# Walking an antibody Fv across an acidic, strand-rich site, one mutation at a time

Target, a DUF2796 domain-containing protein from Methylotuvimicrobium (possibly one domain of it): MKSRIFIPFLSICLFSAATLAEKRHHDAHTHGAAELNIVIENDTVLIEFESPAVNLIGFEHKPRTDAQQLELQKALALLNDVEIIVSFEKGECRVTETHIRGPFDNADQEEPEHGKREEHSEFHATYSFSCQDASVIGSVSTRLFDHFPGFEAIRVRWVGSKGQGSALLNNQSTIFSIE

Starting antibody Fv, heavy chain then light chain: VH: QVQLQQSGPGLVKPSGTLSLTCAVSGALISFIFQWSWVRQSPGRGLEWIGGIDHSGNTDYSPSLKSRVTMSVDQPKNQFSLHLTSVTAADTAVYYCARKIFRFDYWGQGTLVTVSS VL: DIQLTQSPSSLSVSVGDRVTITCRASQAIGNKLAWYQQKPGKAPKLLLYAADILKSGVPSRFSGSGSGTDFTLTISSLQPEDFATYYCQHTNDRTFFGGGTKVEIK

Here is the predicted structure of the unmutated complex.
Amino acid sequence: MKSRIFIPFLSICLFSAATLAEKRHHDAHTHGAAELNIVIENDTVLIEFESPAVNLIGFEHKPRTDAQQLELQKALALLNDVEIIVSFEKGECRVTETHIRGPFDNADQEEPEHGKREEHSEFHATYSFSCQDASVIGSVSTRLFDHFPGFEAIRVRWVGSKGQGSALLNNQSTIFSIE
Amino acid sequence: QVQLQQSGPGLVKPSGTLSLTCAVSGALISFIFQWSWVRQSPGRGLEWIGGIDHSGNTDYSPSLKSRVTMSVDQPKNQFSLHLTSVTAADTAVYYCARKIFRFDYWGQGTLVTVSS
Amino acid sequence: DIQLTQSPSSLSVSVGDRVTITCRASQAIGNKLAWYQQKPGKAPKLLLYAADILKSGVPSRFSGSGSGTDFTLTISSLQPEDFATYYCQHTNDRTFFGGGTKVEIK
């Protein structure tokens, strides 16, 4: 039994939670890598983006200088520019809501028992789109590599009413299909 | 076609633990959303209890934080609420709901009565 | 914390009436507001989000408006199935609901 849950102090709540947390943080905290997750339901598209801070700002600690604080603010502003995150070829989609959580927004460092958020050095962003017809969206592109040279790869996963899939993007391959 | 189906006991003794489970169909619990609990008692309207995201990160209402835990069971596509040391003030209808920005799908509700 | 104040707390109306419900935020929240309908014994149901966007399947007699601090839900011609309690919600990480507006048959 102990093979997966045995990594108990990797940690565990020994059973299900430890395994989940270990897998999630391992994938999300890979240097140069980020995740872009997409759900298409009716005429709504929901997108989640997650990345280690180093990929966007070049460091993973709280800003210590004015220059580091400026880099953080630039990254937050770019993440608010939806055109950088995704463009849809068809479907006539417009962004309706955005929420950006910076890597240092949590109180994890002040309350260790609340440090169960293992992502305090990551950016997390969510986006909601309303589309006139999401069923005709075929091609999706990103400009993230143009603005953040720290990315080596972005793993895309999508789920829609008629299927699901994945793609691995890099600076030479920034377009994927969600048919 | 996303559906949230609640289960769990409707009667809990004082100082006991309230435990509810929400089974999700039509969406993967391990993907993108926060999975939340909201309660509604007479005279207090809707009260957010907390949520757990698909990565296992939790955020709890400050007033309940010391008594609340939430968990995800990915193989069963379910999430759960545990509220300890309950009193009559915890008597309410409990709802699970799916959230990203807004609560777009809700469970059917479970009346939980705290009584000897 | 952001507080949401709904008004009126209740109103008595007839079928065919135009109904207006307001929600005021204690601080500017942009368009981050959702509206819910709840009938007795049922879970709340999402009607509108982002202040003015109807959820798929919601009748066009429902509309939303507002930005910043002042928001309005309007029912242009009330139908029998619209008697319910309506809640606004600030759509943020820490979520807050308004106190509700009960719409009753006259």

The predicted site lies mostly on β-strands. One part is greasy (V39, L46, I47, W158, V159), and around it sit many acids (E35, E41, E48, E50, E97), with R157 as a nearby positive charge. In the starting model, heavy F31, I32 and F33 from CDR-H1 covered the greasy part. From CDR-H3, heavy R98 and R102 formed salt bridges with target E41 and E97, while F101 packed among E97, T98, H99, T126, Y127 and S128. The light chain worked mainly around T96 to H99.

Every structure and every verdict on binding below was predicted by computation; none was measured. Residues are numbered sequentially along each antibody chain, not by an antibody scheme. Each round is compared with the parent sequence, meaning the best design up to that point.

## Heavy I100V

Heavy I100, in CDR-H3, packed on target L46 and T126. The mutation trimmed it to a slightly smaller aliphatic side chain.

The mutant was favored by the calculation, so V100 went into the parent sequence. V100 kept L46 but lost T126, and the pose shifted. Heavy I32 picked up N37 and I38, while heavy H54 lost its contacts with E48, including a hydrogen bond. Perhaps the smaller side chain let CDR-H1 settle better, though the contacts are too mixed to prove it.

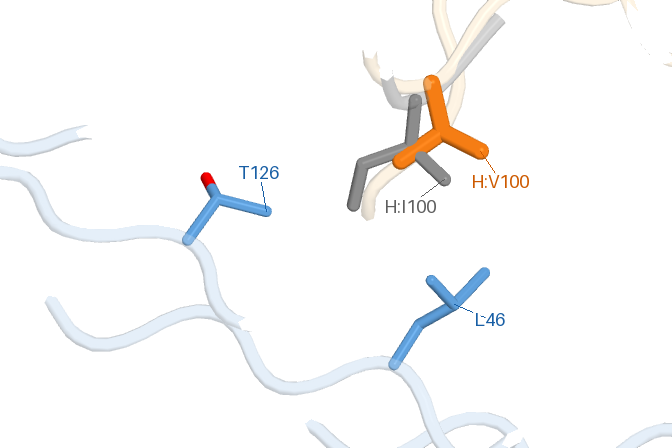
Heavy I100V, with target L46 and T126; the old side chain is gray, the new one orange and the target's residues blue. The close-ups each come from a single predicted structure, whose polar contacts are dashed; only those that persist from model to model count as bonds in the text.

## Heavy F31V

Heavy F31, in CDR-H1, lay across N37, I38, V39, R157, W158 and V159 of the target. Valine is also hydrophobic, but smaller and without a ring.

This one was strongly disfavored by the calculation, and F31 stayed. V31 reached only V39 and V159. The pose moved too, and heavy R102 lost its hydrogen bond to S128. The likely reason is lost size: valine could not cover the surface that phenylalanine had covered.

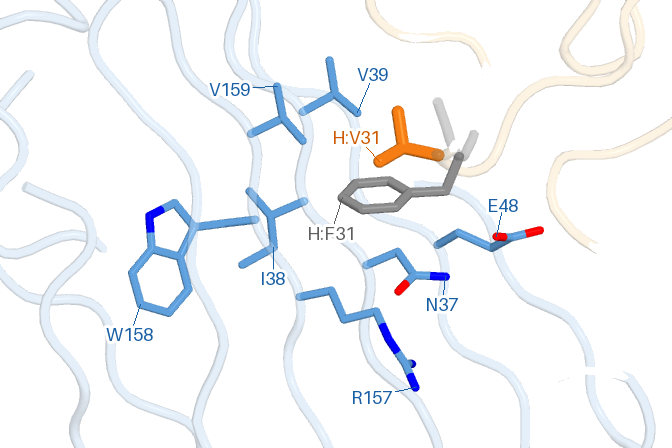
Heavy F31V, with target N37, I38, V39, E48, R157, W158 and V159.

## Heavy S55R / light I53V

Two mutations came together here. Heavy S55, in CDR-H2, had no steady contact with the target. Light I53, in CDR-L2, packed on T96.

The pair was superior by the score, and both mutations were carried forward. R55 now formed salt bridges with target E35, E48 and E50, whereas V53 made only slight contact with R94 and T96. A positive charge among three acids is a sensible explanation, but the round did not separate the two mutations.

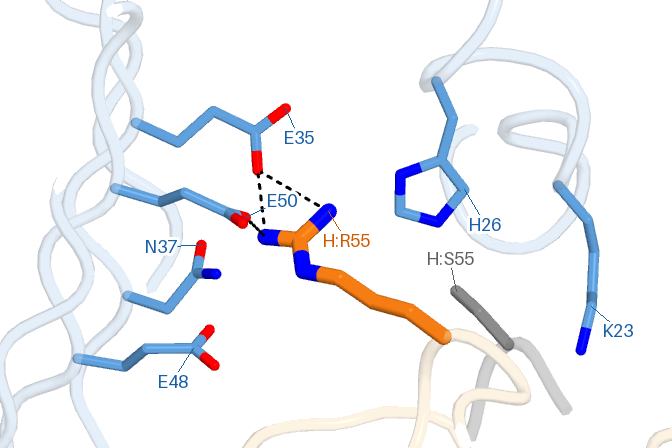
Heavy S55R, with the old binder laid onto the new pose and target K23, H26, E35, N37, E48 and E50 drawn.

## Light T91S

Light T91, in CDR-L3, hydrogen-bonded to target E97. Serine keeps the hydroxyl and drops a methyl group.

By the score, the two were about level, and the parent sequence stayed as it was. S91 held the same hydrogen bond to E97, and heavy F31 gained contact with W158. Keeping the hydroxyl probably explains why so little changed.

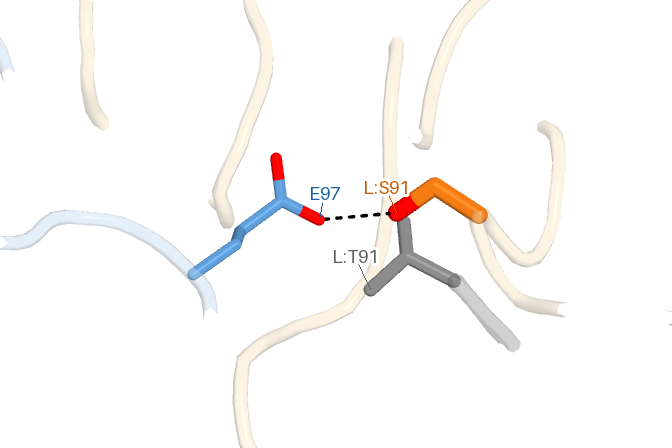
Light T91S, with target E97.

## Heavy H54Y / light T91S

Light T91S returned, this time with a mutation in CDR-H2. Heavy H54 hydrogen-bonded to target E48 and packed against it, and light T91 still bonded to E97.

The double mutant was expected to be a stronger binder than its parent, and both changes were kept. Y54 let go of E48 and hydrogen-bonded to R157 instead, while S91 again held E97. Since T91S alone had made no real difference against this same parent, most of the predicted gain probably came from H54Y. Tyrosine offers both an aromatic ring and a hydroxyl, which suits a mixed patch like this one.

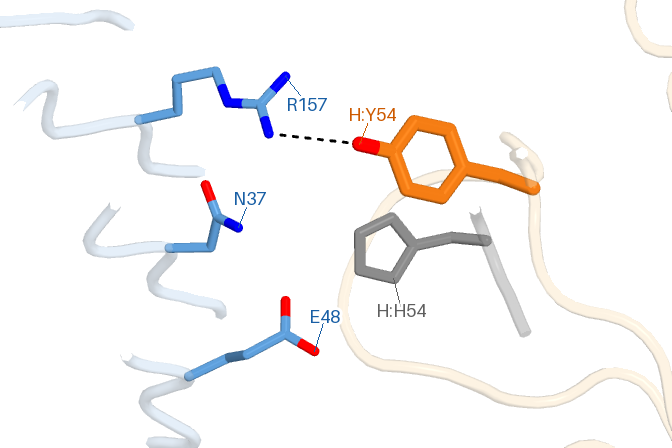
Heavy H54Y, with target N37, E48 and R157.

## Heavy R55D / light K32Q

Heavy R55 now had salt bridges with target E35 and E50, but also sat close to the like charge of R157. Light K32, in CDR-L1, hydrogen-bonded to the backbone of T98 and packed on H99. The mutations reversed the first charge and removed the second.

The pair was computed to be unfavorable, so neither mutation was kept. D55 did form a salt bridge with R157, and Q32 hydrogen-bonded to H99. However, the pose shifted, and light N31 lost its bond to the backbone of T96. Swapping arginine for aspartate gave up two attractions to acids for one to R157, a plausible net loss, though K32Q may have contributed.

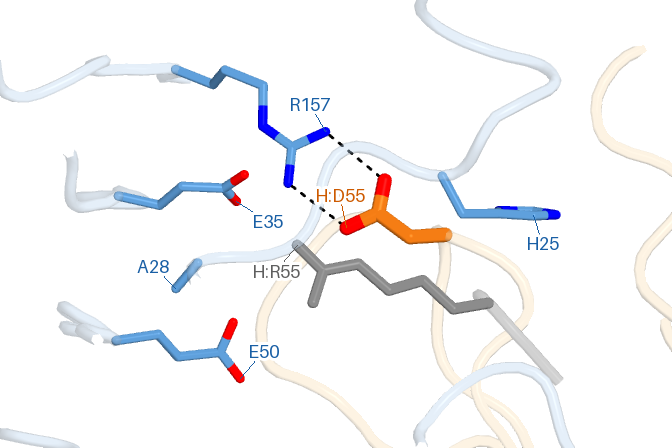
Heavy R55D, with target H25, A28, E35, E50 and R157.

## Heavy Y54D

Heavy Y54 hydrogen-bonded to target R157. The mutation replaced its ring and hydroxyl with a short, negatively charged side chain.

By the score, D54 was inferior to Y54, which stayed in place. The aspartate found a salt bridge with R24 but no longer bonded to R157. Heavy F31 also lost W158, and light S91 lost E97. A new salt bridge evidently did not make up for the rest, perhaps because a negative charge is a poor fit so near a cluster of acids.

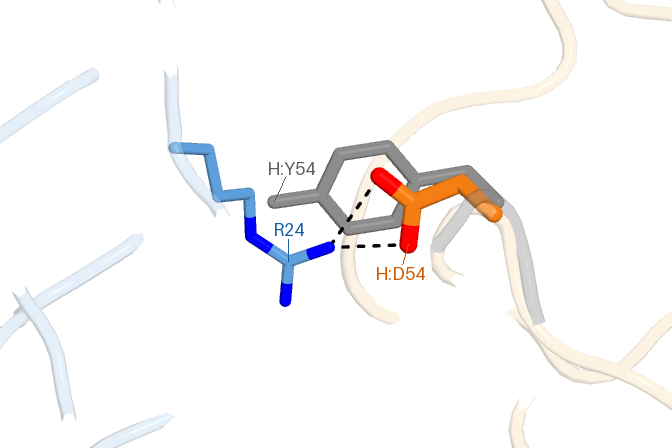
Heavy Y54D, with the old binder laid onto the new pose and target R24 drawn.

## Heavy F31G / heavy F33L

Both mutations fell in CDR-H1. Heavy F31 packed on N37, V39, R157, W158 and V159, and heavy F33 packed on V39 and L46. Glycine has no side chain to offer, while leucine stays greasy but loses the ring.

The calculation put this double mutant far below the parent sequence, which was left unchanged. Neither G31 nor L33 made a steady contact, and the pose shifted. Losing so much hydrophobic surface probably explains the drop, but how much belongs to each position can't be told from this round.

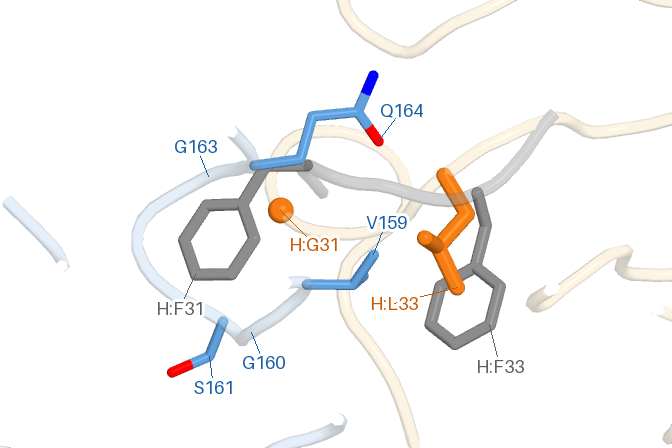
Heavy F31G and F33L, with the old binder laid onto the new pose and target V159, G160, S161, G163 and Q164 drawn.

## Light A50R

Light A50, in CDR-L2, packed on target T96 and E97. Arginine is far larger and carries a positive charge, with an acid close by.

The result was a near tie, so A50 remained. R50 still packed on E97 but lost T96, and no salt bridge appeared in the model. The pose shifted: heavy F31 gained I38, while heavy R102 and light N31 each lost a hydrogen bond. The contacts don't explain why these changes came out even.

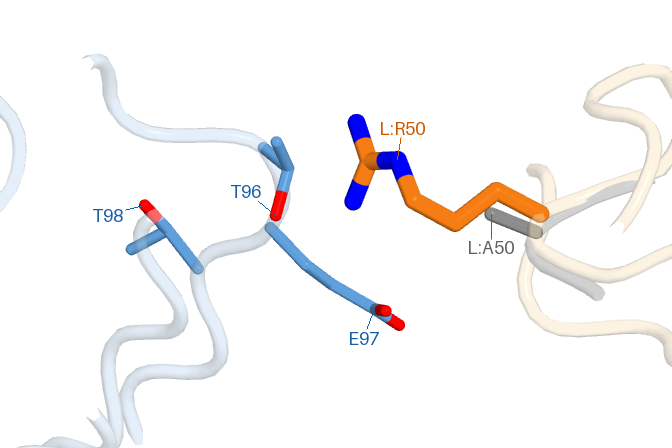
Light A50R, with the old binder laid onto the new pose and target T96, E97 and T98 drawn.

## Heavy I32L

Heavy I32 sat in the middle of the greasy patch, touching N37, I38, V39, L46, I47 and E48. Leucine is the same size with a different branching.

The score barely separated the two, and I32 was retained. L32 kept V39, L46, I47 and E48 and lost N37 and I38, while its backbone gained a hydrogen bond to E48. The position seems to need an aliphatic side chain more than one exact shape.

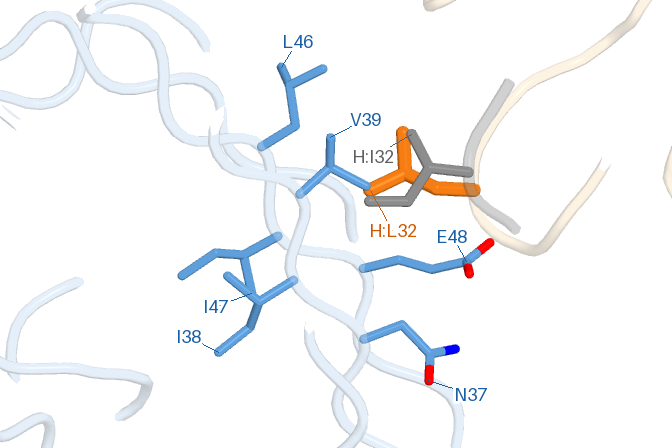
Heavy I32L, with target N37, I38, V39, L46, I47 and E48.

## Heavy Y105H / light R94I

Heavy Y105, in CDR-H3, made only a marginal contact with target E41, and light R94, in CDR-L3, had no steady contact at all.

This pair was expected to bind about as well as its parent, which carried on unchanged. H105 and I94 made no steady contacts either. Around them, heavy Y54 lost its bond to R157 and light S91 its bond to E97, while light N92 gained contact with H99, including a hydrogen bond. Two positions at the edge of the interface probably had little to lose.

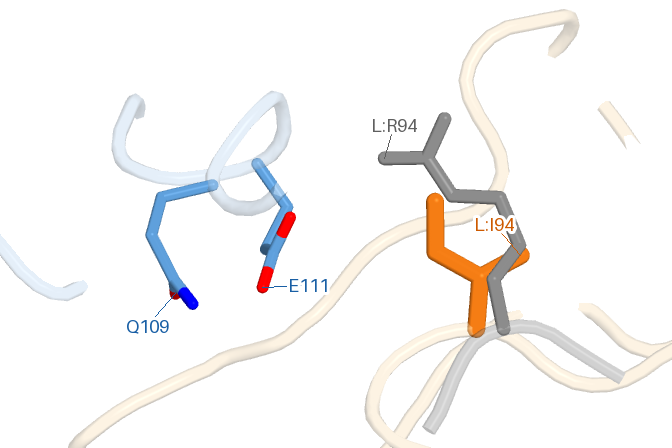
Light R94I, with target Q109 and E111.

## Heavy R55D

Here the charge reversal at heavy 55 was tried by itself. R55 held salt bridges with target E35 and E50, with R157 close by as a like charge.

The single mutant was computed to be highly unfavorable, and R55 stayed. This time D55 formed no salt bridge; it only grazed R24, and heavy Y54 lost its hydrogen bond to R157. With no partner mutation to share the blame, the loss points to the charge itself: a negative side chain has little to gain facing E35 and E50.

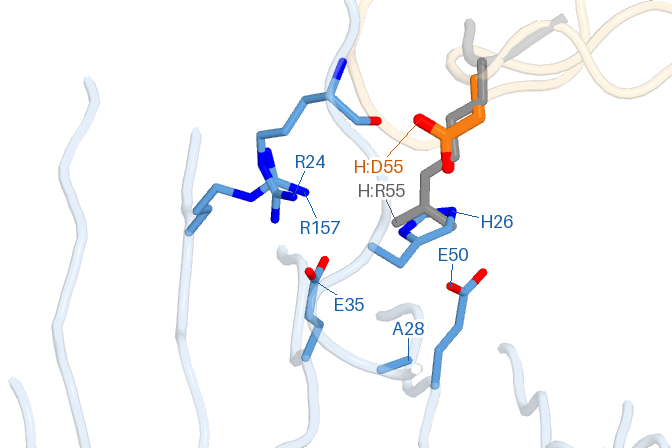
Heavy R55D, with target R24, H26, A28, E35, E50 and R157.

## Heavy F33V / heavy F101I

Each mutation replaced a phenylalanine with a branched aliphatic residue. Heavy F33 packed on V39 and L46, and heavy F101, in CDR-H3, packed on H99 and T126.

The double mutant was far inferior by the score, and both phenylalanines were kept. V33 lost its steady contacts. I101, by contrast, held H99 and T126 and added E97. On the light chain, N31 and S91 lost their hydrogen bonds. The contacts hint that the shorter side chain at 33 did more of the harm, but the two were not tested apart.

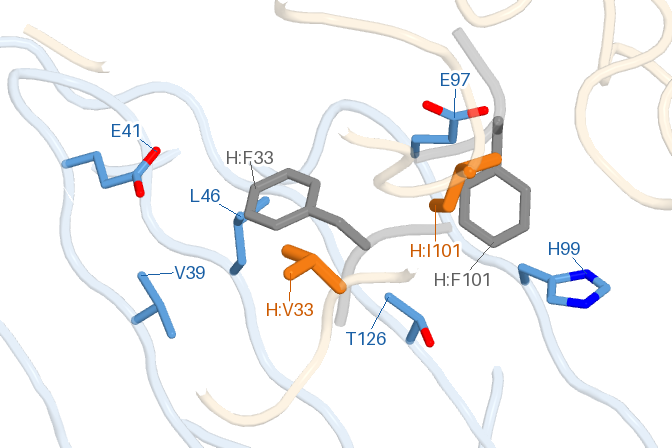
Heavy F33V and F101I, with target V39, E41, L46, E97, H99 and T126.

## Heavy F31W

Tryptophan tested the opposite direction from valine and glycine, adding aromatic bulk. The F31 it replaced packed on N37, V39, R157, W158 and V159.

W31 was disfavored by the calculation, so the parent sequence kept F31. The larger ring system packed only on N37 and R157, and heavy Y54 lost its bond to R157. Its bulk probably did not fit the space that phenylalanine filled.

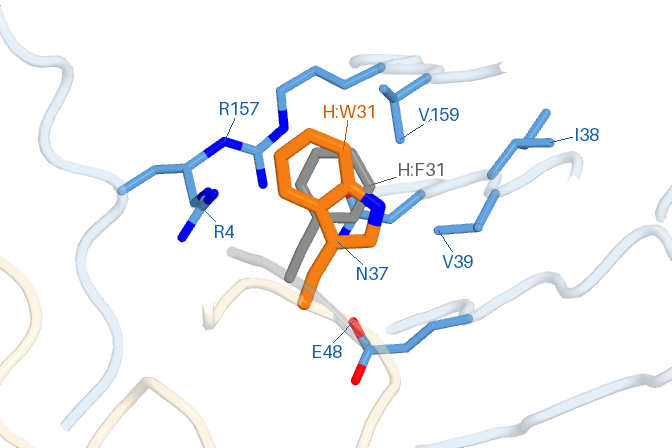
Heavy F31W, with target R4, N37, I38, V39, E48, R157 and V159.

## Heavy I32K / heavy T58D

Heavy I32 still covered N37, I38, V39, L46, I47 and E48. Heavy T58, in CDR-H2, had no steady contact. The mutations put a positive charge at the first position and a negative one at the second.

The pair was expected to be a much weaker binder, and neither mutation was adopted. K32 formed a salt bridge with E50 and still packed on E48, but lost the rest of the patch. D58 touched nothing steadily. A charged side chain is poorly suited to a greasy surface, which probably outweighed the new salt bridge, though T58D can't be cleared.

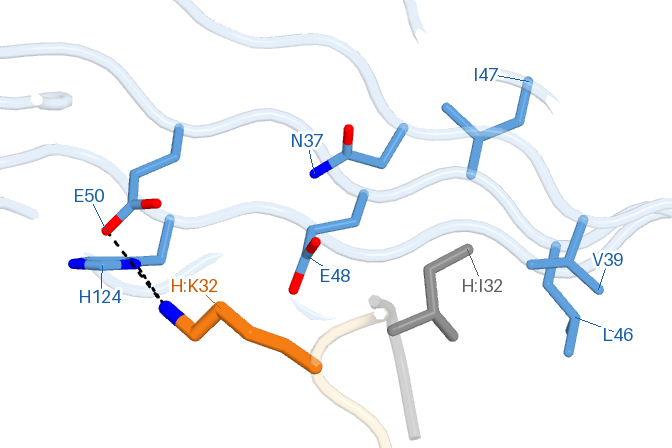
Heavy I32K, with target N37, V39, L46, I47, E48, E50 and H124.

## Heavy Y54I / light S56I

Heavy Y54 hydrogen-bonded to R157. Light S56, in CDR-L2, made only a passing contact with N42.

The combination was inferior by the score, leaving Y54 and S56 in place. I54 had no steady contact, and I56 touched N42 as lightly as serine had. Heavy R55 gained E48 and light N92 bonded to H99, yet these did not rescue the design. Isoleucine has no polar group to offer R157, a likely part of the loss.

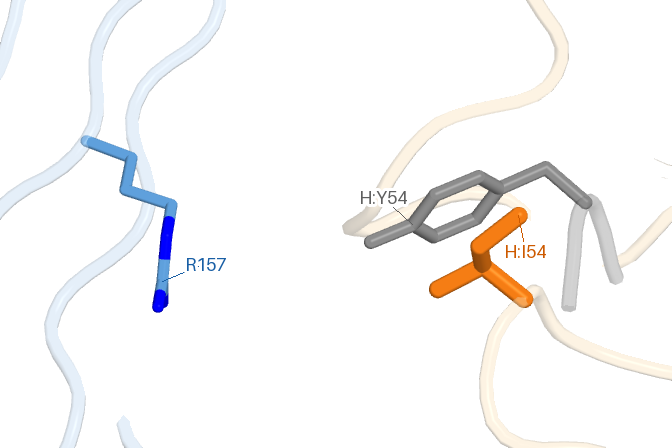
Heavy Y54I, with target R157.

## Heavy F31G / light N31L

Two residues numbered 31 changed together. Heavy F31 packed on N37, V39, R157, W158 and V159, while light N31 hydrogen-bonded to the backbone of T96.

The calculation strongly disfavored the pair, and the parent sequence stood. G31 only brushed R24 and E48, and L31 made no steady contact. Heavy Y54 also lost R157. Both mutations removed something useful, a ring in one case and a polar group in the other, so the blame can't be divided.

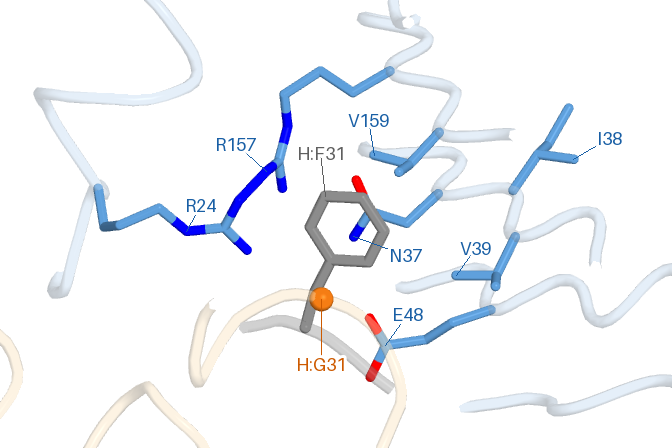
Heavy F31G, with target R24, N37, I38, V39, E48, R157 and V159.

## The best design, and what this target wants

The overall best design carries heavy H54Y, S55R and I100V with light I53V and T91S, and is predicted to bind far more strongly than the start.

Final design, heavy chain then light chain: VH: QVQLQQSGPGLVKPSGTLSLTCAVSGALISFIFQWSWVRQSPGRGLEWIGGIDYRGNTDYSPSLKSRVTMSVDQPKNQFSLHLTSVTAADTAVYYCARKVFRFDYWGQGTLVTVSS VL: DIQLTQSPSSLSVSVGDRVTITCRASQAIGNKLAWYQQKPGKAPKLLLYAADVLKSGVPSRFSGSGSGTDFTLTISSLQPEDFATYYCQHSNDRTFFGGGTKVEIK

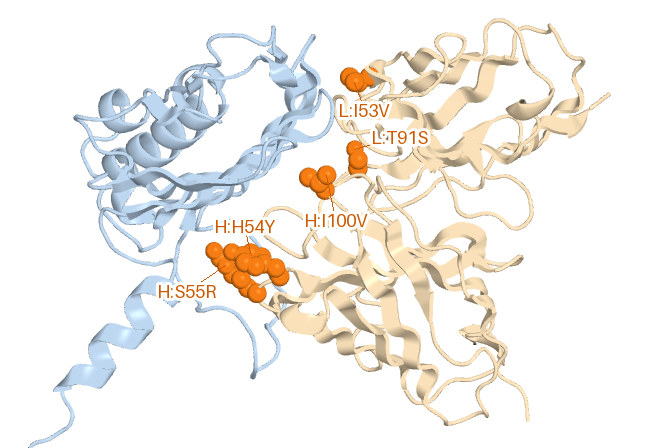
The whole final complex, with the target pale blue, the binder pale orange and the side chains that differ from the start as orange spheres.

The predictions favor a greasy CDR-H1 against V39, L46, I47, W158 and V159. Heavy 31 wants phenylalanine: valine and tryptophan each fared worse alone, and glycine went badly in two different pairs. Heavy 32 wants an aliphatic residue, isoleucine or leucine, and probably not a charge. Heavy 33 seems to want phenylalanine too, though leucine and valine there were only tried alongside other mutations.

In CDR-H2, the predictions favor arginine at heavy 55, facing E35 and E50. Aspartate there lost both alone and in company. Tyrosine looks best at heavy 54, ahead of aspartate and probably of histidine and isoleucine. Its bond to R157 can't be the whole story, since one design lost that bond and still scored level.

In CDR-H3, valine was preferred to isoleucine at heavy 100. Heavy R98 and R102 pair with E41 and E97 and look worth keeping, but neither was tested. On the light chain, position 91 accepts threonine or serine, and position 50 accepts alanine or arginine. The parts played by light N31, K32 and V53 remain unsettled.

The things to avoid are negative charges at heavy 54 and 55, lost bulk or excess bulk at heavy 31, and trading greasy contact for a lone salt bridge. More than once, a mutant gained a new salt bridge and was still predicted to bind less well.